Student: How does a binder cover a site where exposed greasy side chains lie beside clustered acids and scattered positive charges? The target is a Magnetobacterium response regulator with CheY-like receiver and winged-helix DNA-binding domains, though this sequence may be just one domain.

Target: MDKKENMLKIKQSLTLLYVEDETMVKEASLKSLRRRFKEVYTANDGKEGLELYKKYKPDIVLTDILMPIHNGLEMIKQIREIDKNVPIVVITALTESIYLKQSKEFSIQGYLVKPLNEEQFLKLLYNLSLDLINYGND

Starting 81-residue minibinder: SYSDMAQIQVAQAVKILRRFIRTRDRERAAAELQAFIEHGDKNPIFQRFLRRAKELVGQGASAEELNRLIDDTLRELKRAA

Backbone model:
């Protein structure tokens, strides 16, 4: 059993923190994310995101970074102060992805450039999840 | 709805317009809309929305006009689904 068995293991064990300030985007994304993860915690900004991270210690962080109230980059910096290893995936415009790839202080494991491509989105999250199931002893 | 990802793209494009209403940053909004025109879902209703949105952003259109475009597009997409 290959992909279907792995997807079931992910759904049974892994949790996701999803940080998105726009309600319409959040609602559109949650249906797909909740089908794939045991639990999806949602935050409206980086401050709430950090609070949920500390409380629930999600296995993966997925965040938009350009948020008007609390910057996703500030949240990522603060998460890295307490967890150097949690996979962080950012959803961003192309210009921001170039800037973030040049910076080493954030330790970002994946970049999803808008408009989101379904294959890239699902493949990136699946591969990170599979690595956690197979190698995630930390 | 056509696919989960198409719904997400529509929502993200609406977010671009709502940010423009708030910031009036024409250059950023136009560039982001152009990326969706070129690389996004090719649904004809969505593509018409993206091109019209880019025109209105370039003209500095009012929040009322932009919100009307959003509402009309979402209604049309829902009927077509």
């Amino acid at each position: 059993m290959d992909k279907k068995e792995n997807m079931l293991k992910i759904k049974q064990s892994l949790t996701l923190l999803y940080v998105e300030d726009e309600t319409m985007v959040k609602e559109a994304s949650l249906k797909s994310l909740r089908r794939r993860f045991k639990e999806v915690y949602t935050a409206n900004d980086g401050k709430e995101g950090l609070e949920l991270y500390k409380k629930y210690k999600p296995d993966i962080v997925l965040t938009d970074i350009l948020m008007p109230i609390h910057n996703g980059l500030e949240m990522i910096k603060q998460i890295r102060e307490i967890d150097k290893n949690v996979p962080i995936v950012v959803i961003t415009a192309l210009t921001e992805s170039i800037y973030l790839k040049q910076s080493k202080e954030f330790s970002i494991q994946g970049y999803l450039v808008k408009p989101l491509n379904e294959e890239q989105f699902l493949k990136l999250l699946y591969n990170l999840s599979l690595d956690l199931i197979n190698y995630g002893n930390d | 709805s056509y696919s989960d990802m198409a719904q997400i793209q529509v929502a993200q494009a609406v977010k671009i317009l709502r940010r423009f209403i708030r910031t009036r940053d024409r250059e950023r909004a136009a560039a982001e809309l152009q990326a969706f025109i070129e690389h996004g879902d090719k649904n004809p209703i969505f593509q018409r929305f993206l091109r019209r949105a880019k025109e209105l952003v370039g003209q500095g259109a009012s929040a009322e006009e932009l919100n009307r475009l959003i509402d009309d597009t979402l209604r049309e997409l829902k009927r077509a689904a």

Tutor: It needs nonpolar surface for the greasy patches and partners for any charges it buries. All structures and binding outcomes here are computed predictions, not measurements. Each candidate is made from the best design so far, the incumbent.

Student: Does A30V cost us any binding?

Tutor: No, predicted binding holds. Neither side chain at this helix 2 position keeps contact with the target, and the start remains the incumbent.

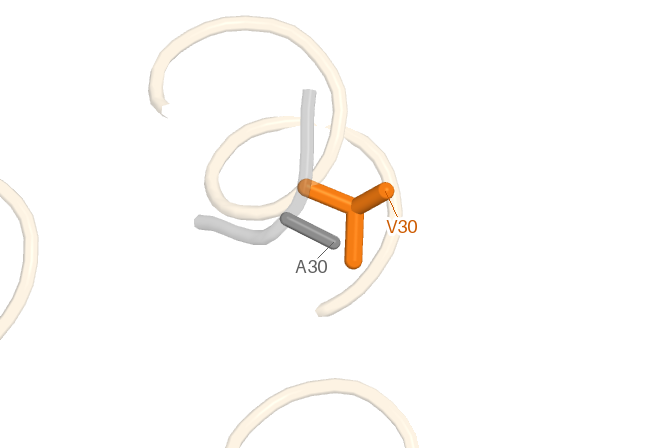
A30V, with the old side chain gray and the new orange; target residues, blue in close-ups, are too distant to appear. Dashes in these pictures mark polar contacts in a single prediction; the text goes by what most predictions agree on, which may be fewer bonds.

Student: Would L74R tighten or loosen the grip?

Tutor: Loosen it, by prediction, so it is dropped. On helix 4, both leucine and arginine rest against target M24, but a charged side chain probably suits that greasy methionine less well.

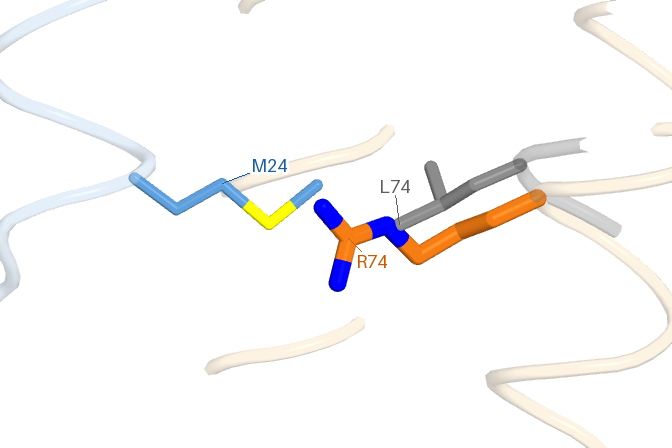
L74R beside target M24.

Student: After E32Q+L74G, how well does it bind?

Tutor: Less well than the incumbent, the model predicts. Binder position 32, on helix 2, still grazes target A93. Glycine loses target M24, although binder R19 gains target L66. Losing leucine is a plausible cause, given L74R, but the two changes aren't separated.

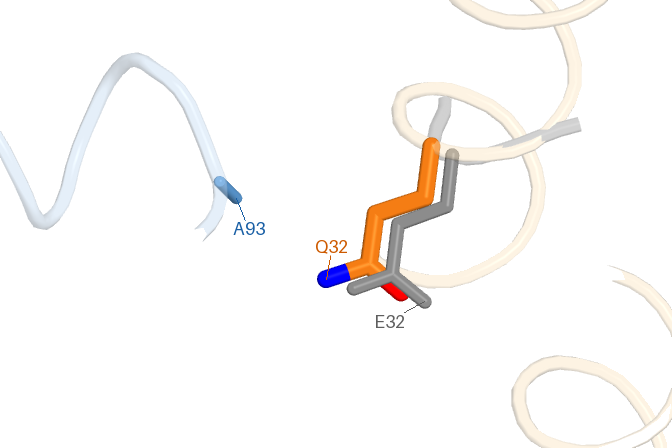
E32Q beside target A93.

Student: Does R19Y+F36L cost us anything?

Tutor: Yes, predicted binding falls, so the start stays. On helix 1, tyrosine removes a positive charge near target K114 and meets target L66. On helix 2, the smaller leucine keeps target P115 but loses K114. That lysine now pairs with binder E32 and lies near the like-charged binder R28, while binder I8 gains target L116. Either change could be responsible.

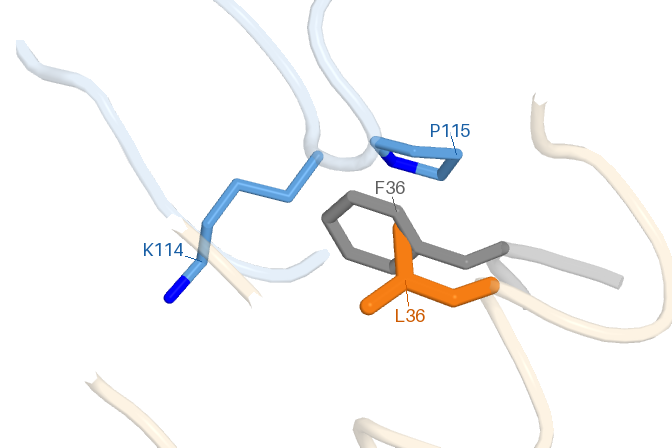
F36L with target K114 and P115.

Student: Would R18H+R19Q tighten or loosen the grip?

Tutor: Tighten it, in the model, making this the incumbent. On helix 1, histidine replaces a salt bridge to target E22 with a hydrogen bond. Glutamine brushes target L66 and removes the positive charge near target K114, and binder E32 settles against target A93. Relieved repulsion may help, but neither change is isolated, and the R19Y candidate also loses that charge yet fares worse.

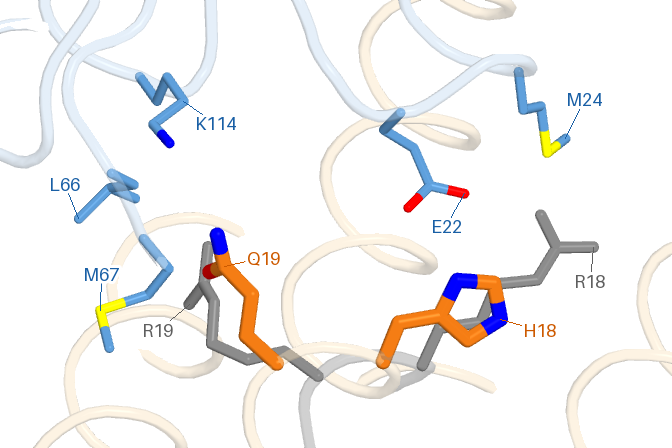
R18H+R19Q with target E22, L66 and K114.

Student: How well does it bind after A6F?

Tutor: Probably better, by prediction, so F6 joins H18 and Q19 in the incumbent. Neither alanine nor phenylalanine at this helix 1 position holds a target contact, so the contacts don't explain the gain.

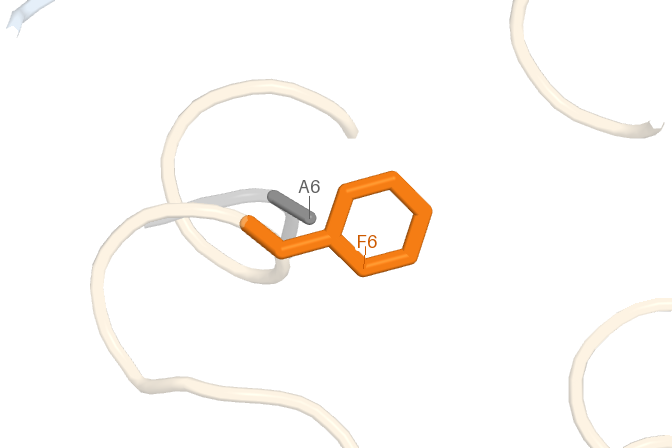
A6F, with no target residue near enough to draw.

Student: Is there a price for D4E+R75E?

Tutor: No, modelled binding holds, and the incumbent stays. The longer acid on helix 1 still lies against target S32 and forms a salt bridge with target R35. The charge reversal on helix 4 has no lasting target partner before or after.

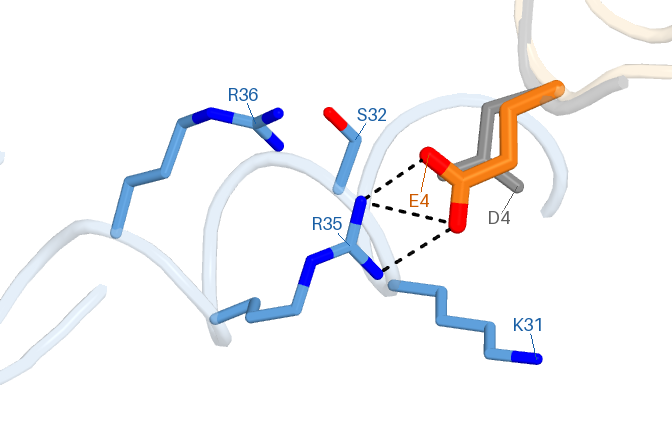
D4E with target S32 and R35.

Student: Would D4N strengthen or weaken the hold?

Tutor: Neither, the model suggests, so D4 stays. Neutral asparagine gives up the salt bridge to target R35 and hydrogen-bonds to the backbone of target A28 and S32. Binder Q19 also gains a hydrogen bond to the backbone of target L66. These may offset the lost charge pair.

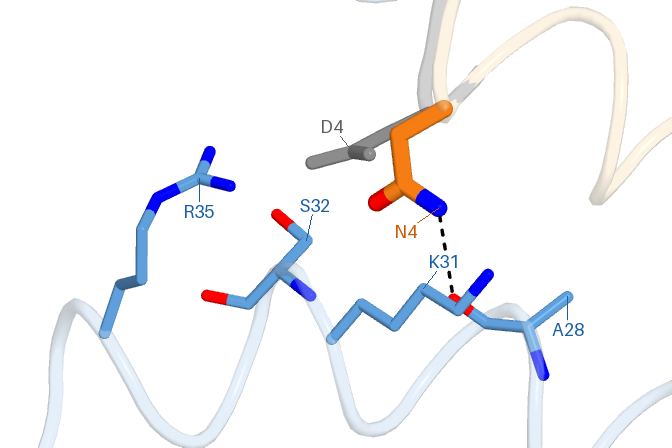
D4N with target A28, S32 and R35.

Student: How does binding look after V10I?

Tutor: About the same in the prediction, so V10 stays. Both branched side chains only skim target M24 from helix 1, so the extra carbon seems to add little.

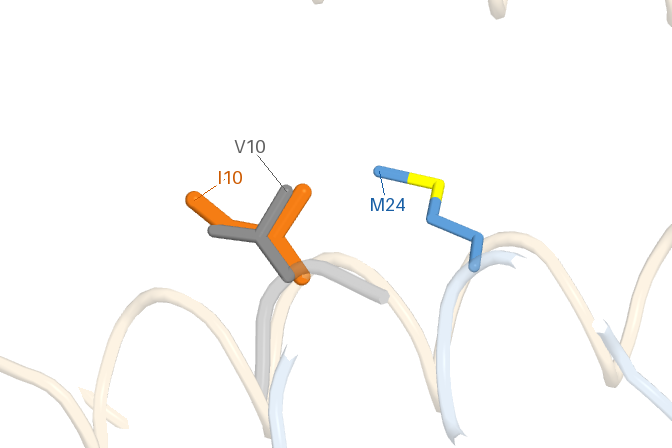
V10I beside target M24.

Student: Does H39M sacrifice any binding?

Tutor: No loss is predicted, nor any gain to carry forward. Histidine and methionine both lean on target P115 from helix 2, suggesting that covering the proline doesn't require a ring here.

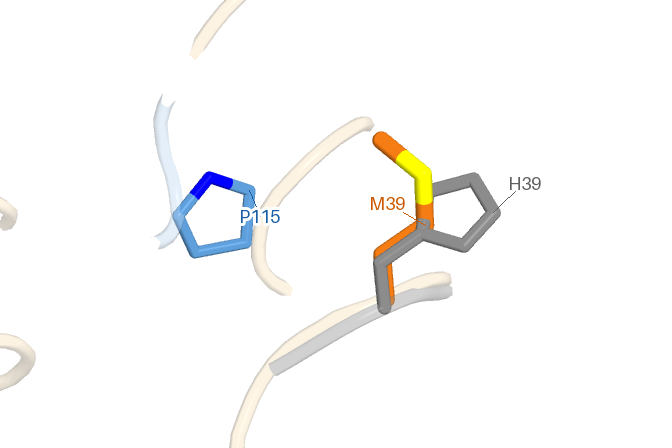
H39M beside target P115.

Student: Would M5I+R28K tighten or loosen things?

Tutor: Likely neither, as modelled, and the incumbent stands. On helix 1, isoleucine keeps target E118 and F121 but loses methionine's contacts with L116 and N117. On helix 2, lysine preserves the positive charge and the salt bridge to target E96.

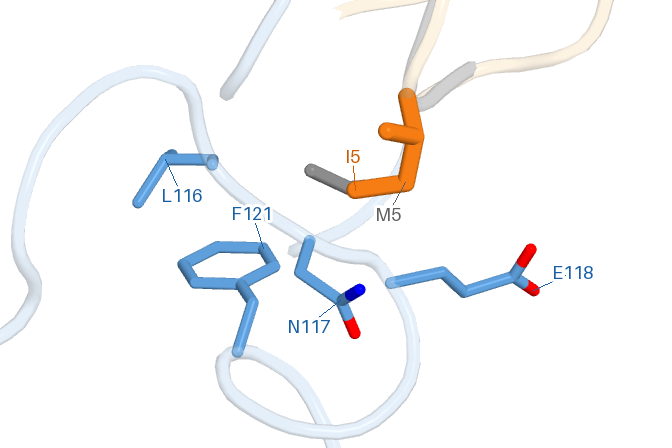
M5I, from the paired changes, with target L116, N117, E118 and F121.

Student: And how well does it bind with M5I alone?

Tutor: About as well as before, by prediction, so M5 stays. Here isoleucine meets target N117, E118 and F121, missing only L116. The patch appears to accept a shorter, branched hydrophobic side chain.

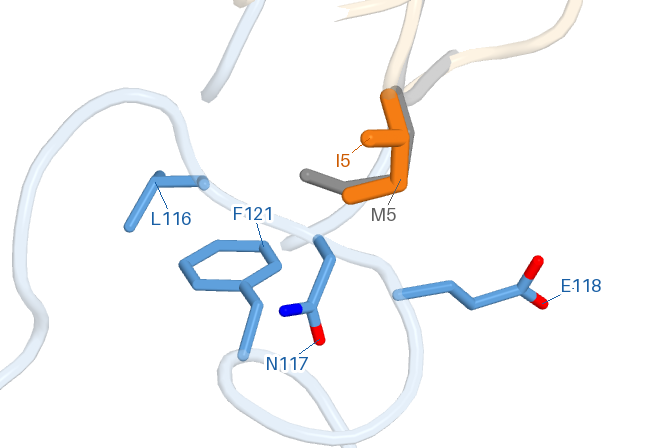
M5I alone, with target L116, N117, E118 and F121.

Student: Does A11P cost us anything?

Tutor: Yes, predicted binding drops sharply, and the change is rejected. Proline touches target M24 and V25 as alanine does, but binder L74 loses M24. Proline lacks the backbone hydrogen that a helix needs for bonding, so it may distort helix 1 in the middle of the interface.

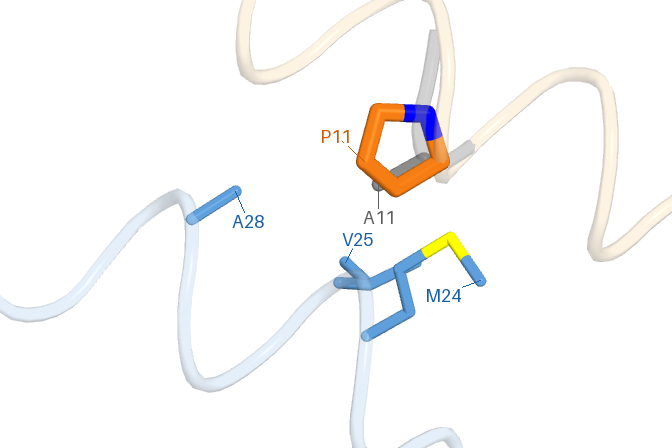
A11P with target M24, V25 and A28.

Student: Would Q12L make the grip firmer or looser?

Tutor: Neither is expected, so Q12 stays. From helix 1, leucine fits against the same target V25, K114 and L116, suggesting that filling this space matters more than the amide. Binder Q19 gains a hydrogen bond to target L66's backbone, and binder E32 a salt bridge to target K114, without evident benefit.

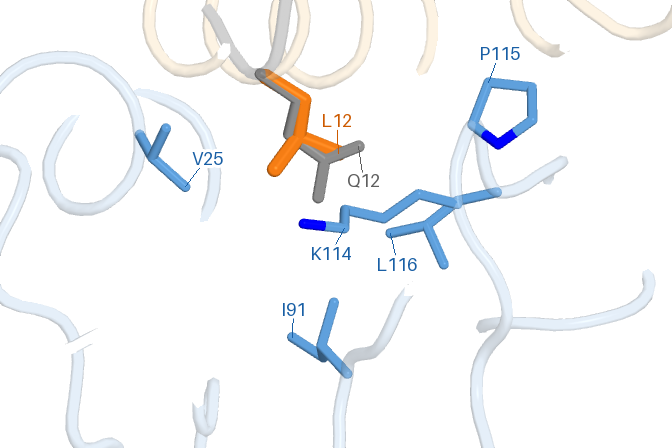
Q12L with target V25, K114 and L116.

Student: After R22N, how well does it bind?

Tutor: Much as before, the model says, and the incumbent stays. Arginine's glancing contact from helix 1 to target P68 disappears, and binder H18 loses its snug fit against target E22. Neither contact looks essential.

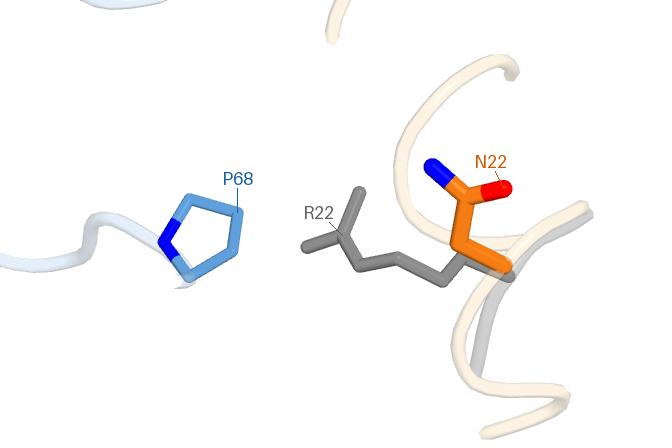
R22N near target P68.

Student: Do we give up any binding with Q7L?

Tutor: No, computed binding is level, so Q7 stays. On helix 1, glutamine lightly touches target A28 and K31, and leucine only A28. There is probably too little burial to reward a greasier side chain.

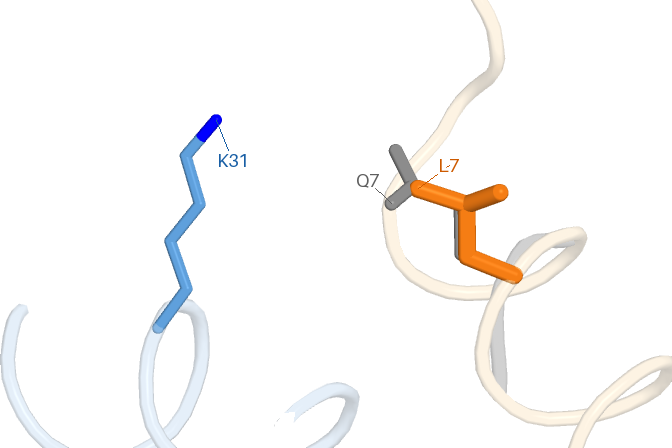
Q7L near target K31.

Student: Which design comes out best overall?

Tutor: The one carrying A6F+R18H+R19Q, predicted to bind far better than the start, with a confidently modelled interface.

Its sequence: SYSDMFQIQVAQAVKILHQFIRTRDRERAAAELQAFIEHGDKNPIFQRFLRRAKELVGQGASAEELNRLIDDTLRELKRAA

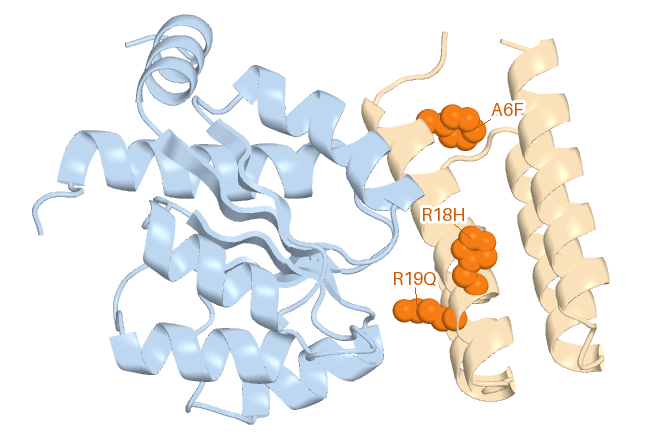
The whole complex, target pale blue and binder pale orange, with A6F, R18H and R19Q as orange spheres.

Student: So what does this target want from a binder?

Tutor: The predictions favor an unbroken helix 1 with nonpolar side chains along the site: binder M5 against target F121, I8 against A28 and S29, and A11 and V14 against M24, which L74 also covers from helix 4. Binder Q12 fills the space by target V25 and L116, while binder Q9, F36 and H39 cover target P115.

Charges are matched, with binder K15 facing target E20, D21 and D64, R28 facing E96, and D4 facing R35. Binder I8, Q9, V14 and K15 are never varied, so their importance is inferred from contacts alone.

The predictions also favor H18 with neutral Q19, as a pair, and F6 for reasons unexplained. They tolerate asparagine at binder position 4, isoleucine at 5, leucine at 12 and methionine at 39. They disfavor arginine at 74, the combinations E32Q+L74G and R19Y+F36L, and above all proline at 11.